# Antibody substitutions at the interface with a YopX domain protein

The target is a YopX protein domain-containing protein from Flavobacteriales.

Target sequence: MTVEDLVGSYSVQGSNQEEDNSISYHGILTLSLDENNRIIAQWIIGDQLQNGTGFYKDQILVINFNYEGEDQKIYKGVAVYRCISKDQLDGFWSEKHGNTLYLGIEYCERIDRTEFLH

Starting Fv, with heavy chain (HC) and light chain (LC) each numbered sequentially: VH: EVQLVQSGAEVKKPGESLKISCKGSGYRDNFSYLGWVRQMPGKGLEWMGDIYMFLSIATYSEKFKVQVTISADKSISTAYLQWSSLKASDTAMYYCARLLVLGLHRGRLVFAYWGQGTLVTVSS VL: DIVMTQTPLSLSVTPGQPASISCRSSQSVVGGNGDDYLHWYLQKPGQSPQLLIYKVSNRFSGVPDRFSGSGSGTDFTLKISRVEAEDVGVYYCSQRINGITTFGQGTKVEIK

Backbone model:
């Protein structure tokens, strides 16, 4: 599996950095490549945009992400996905202001690209 | 500017079906959660459930999950609340609300913007 | 489900006097970042509910500074420093942790 196989959009469901890993949020993750084949990521979590850049090697996708919170501060973190296949990513994340005892969890499943065409 | 416009008041008989609507507009309305809240006459607010519009993924209160269906049509930015067979006890005001994501963690939501309400009256 | 219990259920206030409403949750509403996800709503007579305060103490856009919230853990308080005629209505506390929302019973505030 190559980094190019990961390009596209994925449904996202996940949980926050808490003891309880029950699914508490939903969104969309879109992966693309820059001219140097680096990963460019965008999440829309609920209606909140989050951006990231990263790399892929040996079934591991690593993305540094950031977003602006409702307090207009910038929040930063790292998401790590095990790429089960090109269609299924199984990951965890941690952000700077989260509880360091726990990881957020994210499950991503490829969605039909035609839903995003204009 | 976020706006939520609900369908008009309904007068129904027990056993009839009903589908009421909530049309959203504003910033990223198709990537938002729309929630439904019931208020029975003279009573408080009860959360029924909500839906993530783009993926049509609904979460239900245990009390309501077998009583109603929550659905969405993202092509027209509209969520629906639906009964297959109304009862007199379904007489209430039904509000929709757009949930706002709160800053420090993914998926923390609050009912920030509310529709005008849809009065449903079910009587024989 | 997390039960939200408000006291008092009804409050009659002389105009210009302070008001205080208590809300207790049956379980902690603390998120992983240490914030309490406790919110307050106001429903004025004949109107839709409106968000008043989120995460204990943050006033939503357009909410006057005579409204303040406090508390932590399971015990929370909404205060109105000087009640005005437009503050009449029913106040609800609520929590939303882990995707499930519950509301308190409501506190009706009237002018006497």
């Amino acid at each position: 599996m190559t980094v190019e196989d990961l390009v596209g959009s994925y449904s996202v469901q996940g949980s926050n950095q808490e003891e309880d890993n029950s699914i508490s949020y939903h969104g969309i993750l879109t992966l693309s490549l820059d001219e140097n084949n680096r990963i460019i990521a965008q999440w829309i979590i609920g209606d909140q945009l989050q951006n990231g850049t990263g790399f892929y090697k040996d079934q591991i996708l690593v993305i540094n992400f950031n977003y602006e919170g409702e307090d207009q501060k910038i929040y930063k973190g790292v998401a790590v996905y095990r790429c089960i296949s090109k269609d299924q990513l199984d990951g965890f994340w941690s952000e700077k202001h989260g509880n360091t005892l726990y990881l957020g969890i994210e499950y991503c499943e490829r969605i039909d690209r035609t839903e995003f065409l204009h | 500017e976020v706006q939520l416009v609900q369908s008009g008041a309904e007068v129904k008989k027990p056993g009839e079906s009903l589908k009421i609507s909530c049309k959203g507009s504003g910033y990223r309305d198709n990537f938002s959660y729309l929630g439904w809240v019931r208020q029975m006459p003279g009573k408080g607010l009860e959360w029924m459930g909500d839906i993530y519009m783009f993926l049509s993924i609904a979460t239900y209160s245990e009390k309501f999950k077998v009583q109603v269906t929550i659905s969405a049509d993202k092509s027209i930015s509209t969520a629906y609340l639906q009964w297959s067979s109304l009862k007199a006890s379904d007489t209430a005001m039904y509000y929709c609300a757009r949930l706002l994501v709160l800053g420090l963690h993914r998926g923390r939501l609050v009912f920030a913007y509310w529709g005008q309400g849809t009065l449903v009256t079910v009587s024989s | 489900d997390i039960v939200m219990t408000q006291t008092p259920l009804s409050l009659s206030v002389t105009p210009g006097q302070p008001a205080s409403i208590s809300c207790r949750s049956s379980q902690s509403v603390v998120g992983g970042n240490g914030d309490d996800y406790l919110h307050w709503y106001l429903q004025k007579p004949g109107q839709s509910p409106q968000l008043l305060i989120y995460k204990v103490s943050n006033r939503f856009s357009g909410v006057p500074d005579r409204f303040s919230g406090s508390g932590s853990g399971t015990d929370f308080t909404l205060k109105i420093s000087r009640v005005e005629a437009e503050d009449v209505g029913v106040y609800y506390c609520s929590q939303r942790i882990n995707g499930i929302t519950t509301f308190g019973q409501g506190t009706k505030v009237e002018i006497k």

Every structure and binding effect described here is computed, not measured.

## The central HC loop and its flanks

Step 1 makes HC Ile57→Tyr/HC Gly107→His/LC Gly32→His, and predicted affinity is lower. HC position 57 still rests on target His26, HC His107 reaches target Tyr25, Ile45 and Trp93, and LC His32 trades a backbone hydrogen bond to target Glu18 for one to Asn99. Elsewhere, hydrogen bonds to the target backbone at Gly46 and Asp47 disappear, suggesting that the added bulk shifts the antibody.

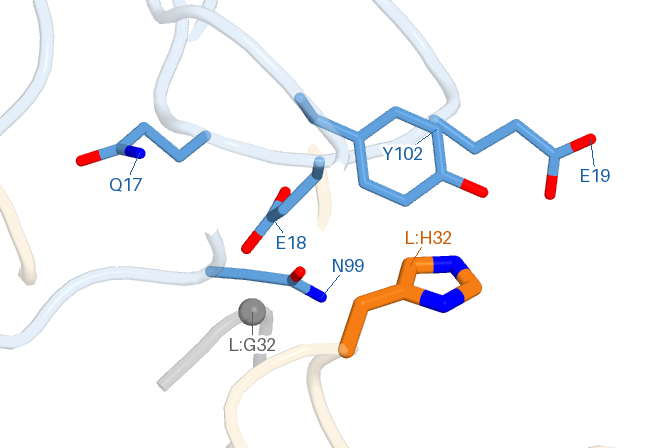
LC Gly32→His, with the old residue gray, the new one orange, and target residues including Glu18, Glu19 and Asn99 blue. Dashes in these pictures mark polar contacts in a single prediction; some don't hold up in repeat predictions, and the text doesn't count them.

Step 2, HC Arg106→His, leaves predicted binding about the same. Histidine keeps the packing against target Tyr25 and Trp93 but gives up the salt bridge to Glu106 and hydrogen bonds to Asn16 and Gln50. New aromatic contacts made by HC Leu104 and HC His105 may compensate.

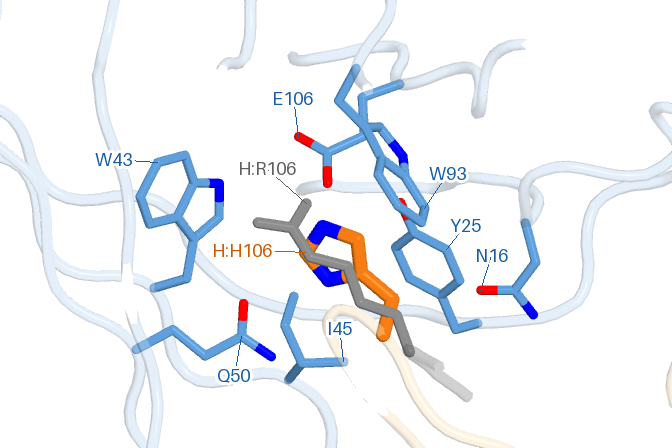
HC Arg106→His among target Tyr25, Gln50, Trp93 and Glu106.

In step 3, HC Arg28→Gly/HC Leu55→Glu/LC Gly32→Ser comes out far behind in the prediction. The hydrogen bonds from HC Arg28 to target Asp47 and from LC Gly32 to target Glu18 are lost, as is the packing of HC Leu55 on target Ser11 and Ile28. Glutamate plausibly suits that partly nonpolar patch poorly, although its effect is not isolated.

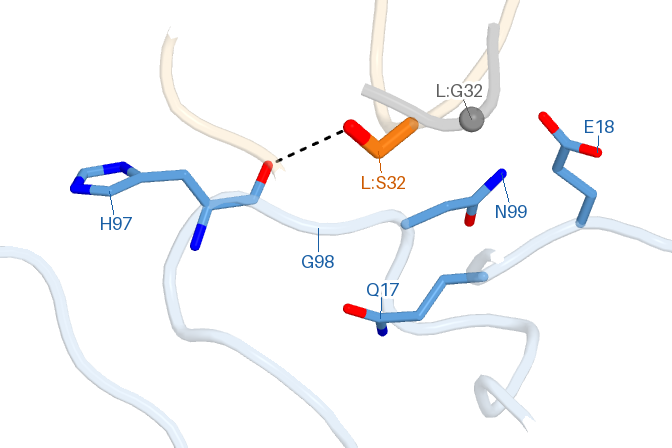
LC Gly32→Ser beside target Gln17, Glu18 and Asn99.

Step 4 combines HC Tyr33→Leu/HC Arg108→Lys/LC Gly32→Arg, and predicted binding is sharply reduced. In the current lead, HC Tyr33 hydrogen-bonds to target His26 and HC Arg108 pairs with target Glu18. Leucine lacks the tyrosine hydroxyl, but the variant cannot be placed reliably on the target, so the cause remains uncertain.

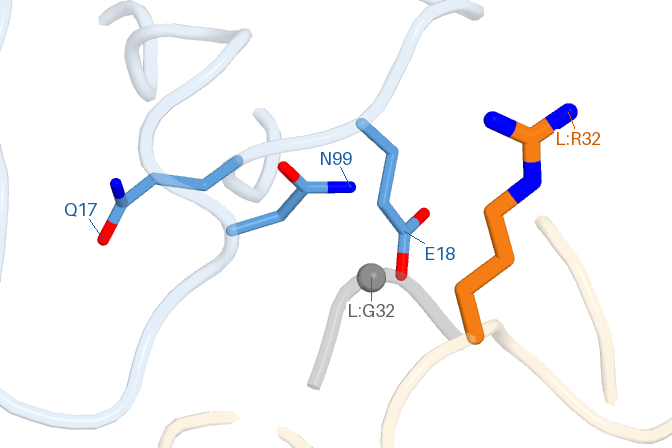
LC Gly32→Arg laid onto the earlier design's pose, near target Gln17, Glu18 and Asn99.

## Contacts around target Tyr67, Glu70 and Glu18

With HC Leu104→Phe/LC Asn98→Leu in step 5, predicted affinity is essentially level. The phenylalanine keeps the backbone bond to target Tyr67 and extends packing from Tyr75 to Tyr67 and Gly69. LC Leu98 touches target Asp20 but no longer hydrogen-bonds to it, so gains and losses may cancel.

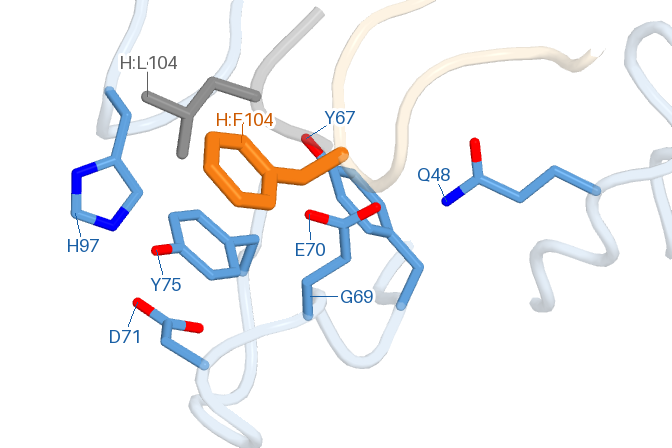
HC Leu104→Phe near target Tyr67, Gly69 and Tyr75.

Step 6, HC Leu102→Gly, makes no appreciable difference to predicted binding. Both residues only graze target Glu70, which suggests that the leucine side chain contributes little here.

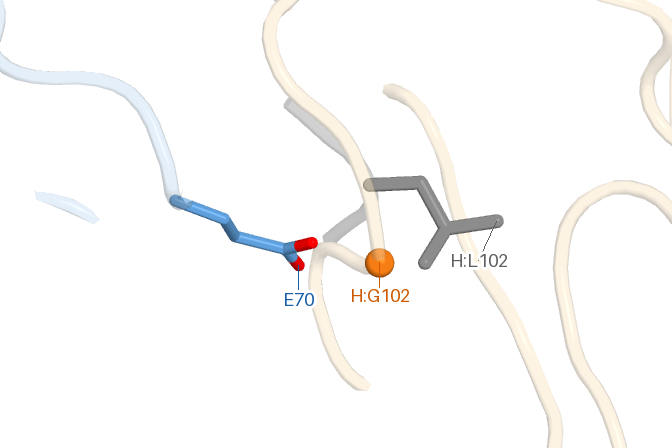
HC Leu102→Gly next to target Glu70.

Step 7 makes LC Gly32→Ser alone, and predicted binding is about unchanged. Serine preserves the backbone bond to target Glu18 and fits against Asn99. By itself it therefore does not account for the drop in step 3. The starting design remains the current lead.

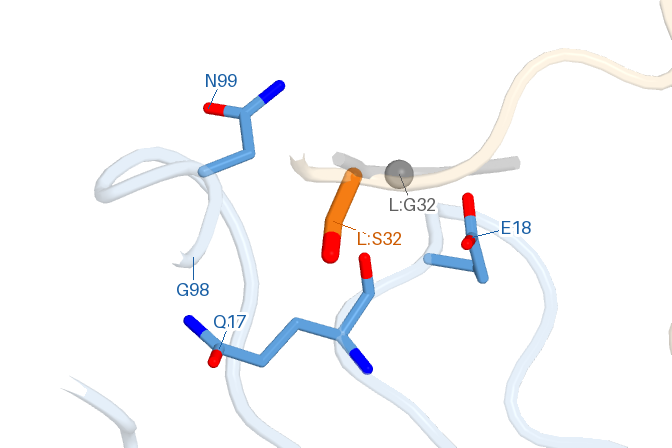
LC Gly32→Ser with target Gln17, Glu18, Gly98 and Asn99.

In step 8, HC Arg28→Leu/HC Leu104→Pro gives higher predicted affinity, and both substitutions enter the current lead. HC Leu28 drops the arginine's contacts with target Asp47 and Leu49, while HC Pro104 retains those with target Tyr67 and Tyr75. HC Phe31 gains packing on target Ile28, and HC Phe54 on target Glu115, but other contacts are lost. Proline may stiffen the loop in a useful shape; the contacts alone do not explain the gain.

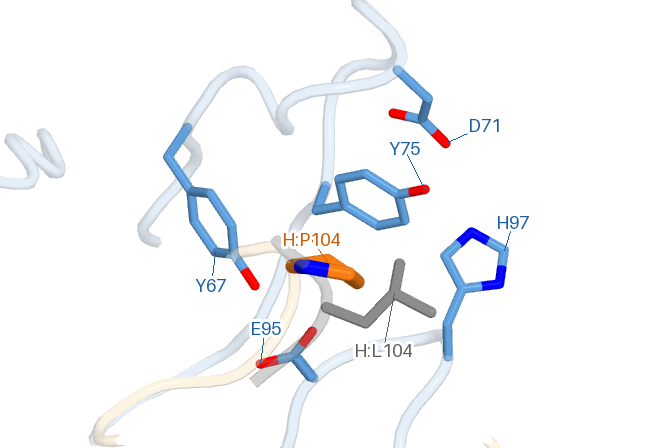
HC Leu104→Pro near target Tyr67, Tyr75 and His97.

## The LC edge and the HC aromatic residues

Step 9, LC Gly32→Asp, comes out behind the current lead in the prediction. The backbone bond to target Glu18 gives way to a close approach between two carboxylates. Charge repulsion is a likely cause, consistent with the earlier tolerance of neutral serine.

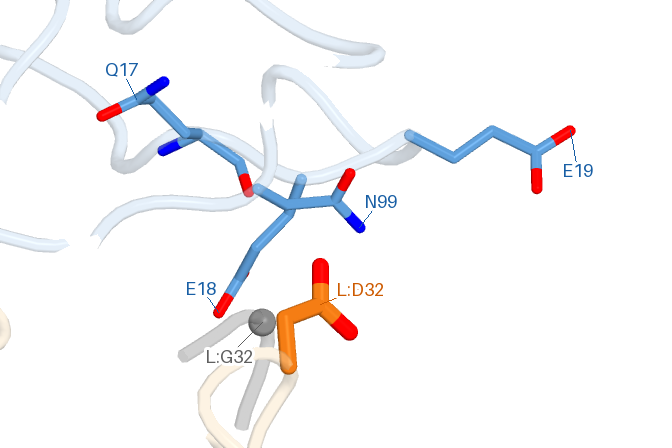
LC Gly32→Asp beside target Glu18, Glu19 and Asn99.

Step 10 introduces HC Phe31→Tyr/LC Asn33→Asp, and predicted binding is reduced. The tyrosine stays on target Ile28 and Ile44 and gains a backbone bond to Asp47, but loses contact with Phe116. LC position 33 only brushes target His97 before and after. Either a hydroxyl in a nonpolar patch or extra negative charge near an acidic target could be responsible.

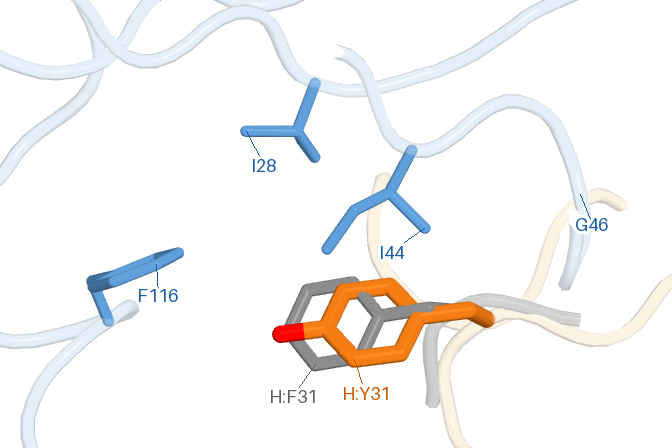
HC Phe31→Tyr among target Ile28, Ile44 and Phe116.

For LC Lys55→His in step 11, predicted affinity is lower. Lysine forms a salt bridge with target Glu70, whereas the shorter, mostly neutral histidine finds no lasting partner. This position appears to need reach and positive charge.

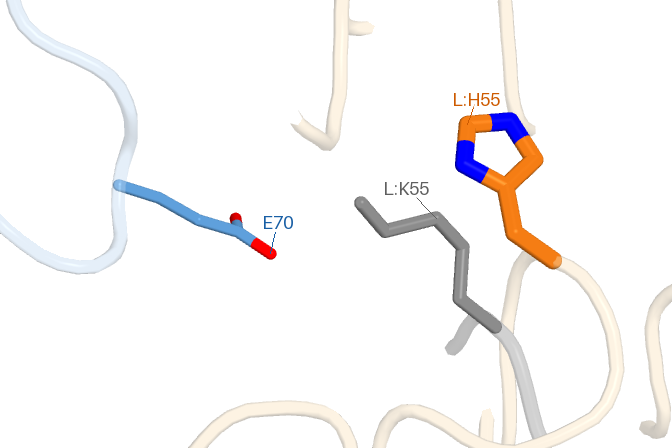
LC Lys55→His with target Glu70.

Step 12, HC Ser32→Asn/HC Tyr52→Ala/HC Pro104→Phe, falls far behind in the prediction. No dependable structure of the complex emerges, so the new contacts are unknown. Removing the HC Tyr52 ring from target His26 and Gly27 is a reasonable suspect, since HC Phe104 is tolerated in step 5, but losing the proline or enlarging HC position 32 may also matter.

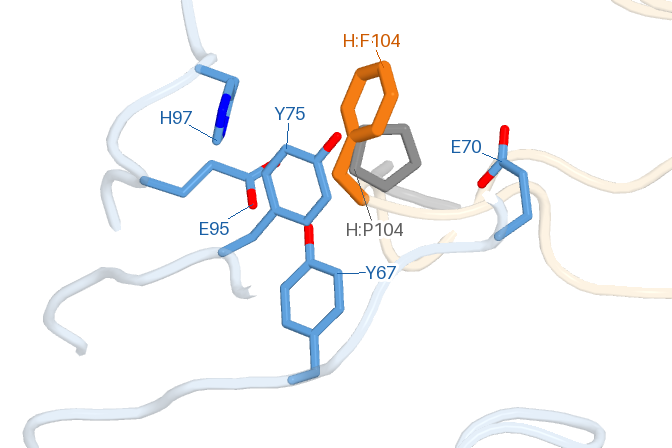
HC Pro104→Phe with target Tyr67, Glu70 and Tyr75.

## The HC loops near target Trp93 and Asp47

Step 13 pairs HC Arg106→His/LC Gly32→Ser, and predicted binding is reduced. Histidine retains much of the packing but loses the salt bridge to target Glu106, and serine here lacks the backbone bond to target Glu18. Each substitution is neutral alone in the starting design, so the cost may arise from their combination or from the altered lead.

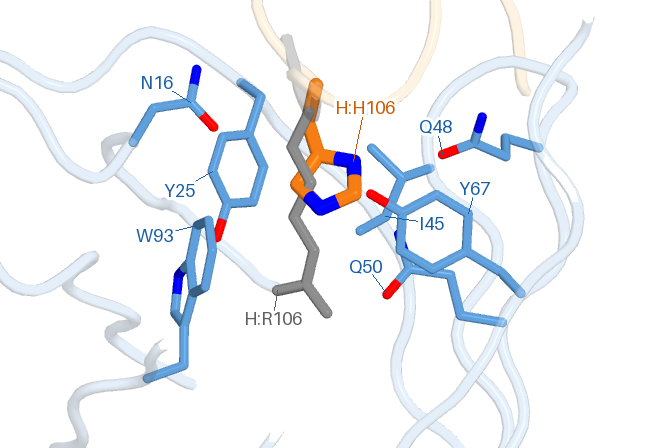
HC Arg106→His among target Tyr25, Gln50, Tyr67 and Trp93.

In step 14, HC Leu100→Lys/HC His105→Gln/LC Val30→Leu improves predicted binding and becomes the current lead. Where leucine scarcely reaches target Asp47, HC Lys100 forms salt bridges to both Asp47 and Glu70. HC Gln105 keeps the histidine's contact with target Asn16, adds packing on Trp93 and hydrogen bonds to Gln17, and bonds through its backbone to Tyr67 and Glu95. LC Leu30 remains peripheral. The two HC substitutions offer the likeliest explanation, though neither is tested alone.

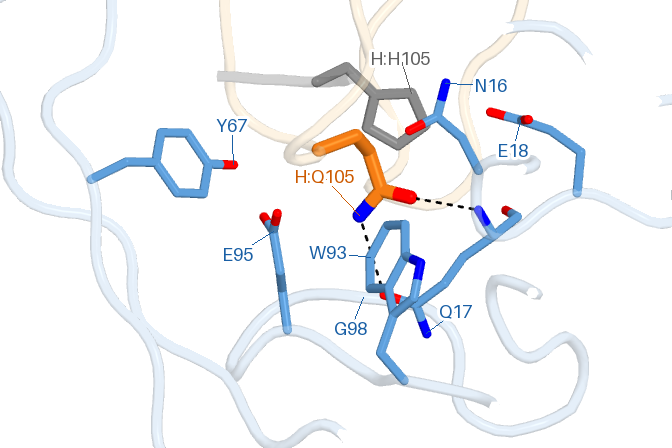
HC His105→Gln near target Asn16, Gln17, Trp93 and Glu95.

Step 15 makes HC Phe54→Trp/HC Gly107→Asn/HC Arg108→Tyr, and predicted affinity is much lower. Tryptophan covers the same target residues as phenylalanine. HC Asn107 bonds to target Ser24 instead of Asn16, and HC Tyr108 replaces the salt bridge to target Glu18 with a hydrogen bond. HC Lys100 also loses target Glu70, suggesting a rearranged loop with poorer charge pairing.

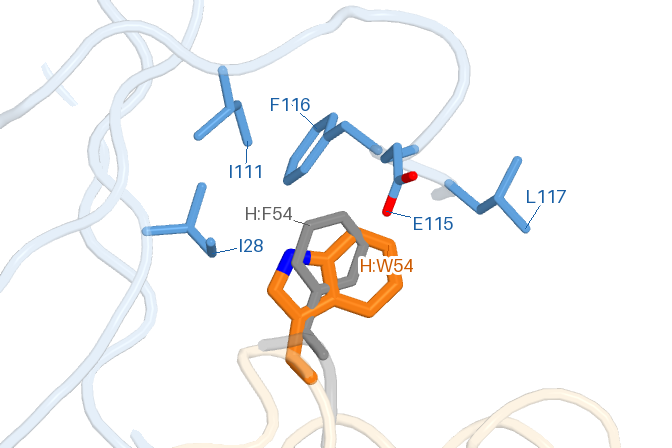
HC Phe54→Trp beside target Ile28, Glu115 and Phe116.

Step 16, HC Ser32→Ala, comes out ahead in the prediction and is retained. Serine lies at the fringe of target Gly46 and Asp47, and alanine makes no persistent contact, so the effect is probably indirect. Nearby, HC Leu28 gains packing on target Gln48 and HC Tyr52 on target Ile28, while HC Tyr33 exchanges target His26 for Gly46.

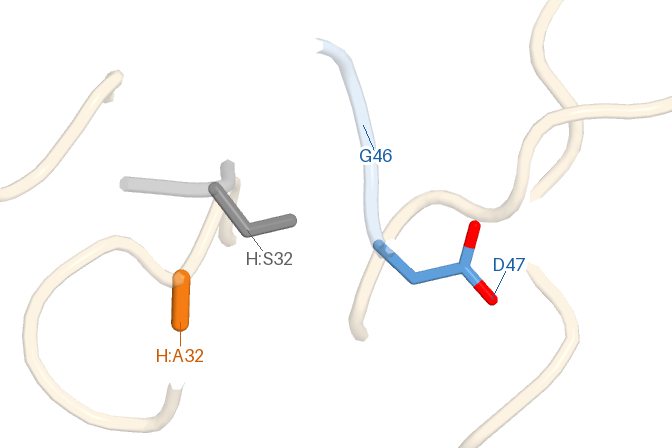
HC Ser32→Ala near target Gly46 and Asp47.

## The assembled interface

The best design is that of step 16, with predicted affinity far above the start. It carries HC Arg28→Leu/HC Ser32→Ala/HC Leu100→Lys/HC Leu104→Pro/HC His105→Gln/LC Val30→Leu.

Final sequence: VH: EVQLVQSGAEVKKPGESLKISCKGSGYLDNFAYLGWVRQMPGKGLEWMGDIYMFLSIATYSEKFKVQVTISADKSISTAYLQWSSLKASDTAMYYCARLKVLGPQRGRLVFAYWGQGTLVTVSS VL: DIVMTQTPLSLSVTPGQPASISCRSSQSVLGGNGDDYLHWYLQKPGQSPQLLIYKVSNRFSGVPDRFSGSGSGTDFTLKISRVEAEDVGVYYCSQRINGITTFGQGTKVEIK

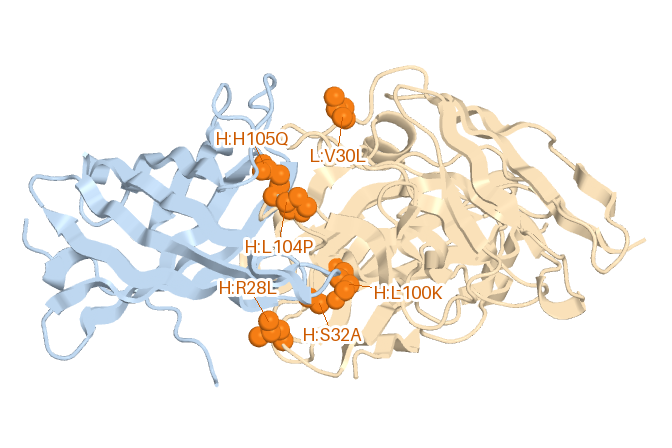
The final complex, with the target pale blue, the binder pale orange and side chains that differ from the start as orange spheres.

The predictions favor positive side chains facing the target's acidic residues: HC Lys100 at Asp47 and Glu70, HC Arg108 at Glu18, and HC Arg106 at Glu106, although histidine can replace the last in the starting design. Lysine is also preferred to histidine at LC position 55. Within the central loop, the favored combination has HC Pro104 on target Tyr75, hydrogen-bonding HC Gln105 at target Gln17, and compact HC Gly107.

Around target Ile28, the predictions favor aromatic and nonpolar cover from HC Phe31, HC Tyr52, HC Phe54 and HC Leu55, with alanine at HC position 32. LC position 32 is best left as glycine, and aspartate there is disfavored. Variants that enlarge HC Gly107, put a charge at HC position 55, or remove the ring of HC Tyr33 or HC Tyr52 all have lower predicted affinity, though each of those cautions rests on combined substitutions.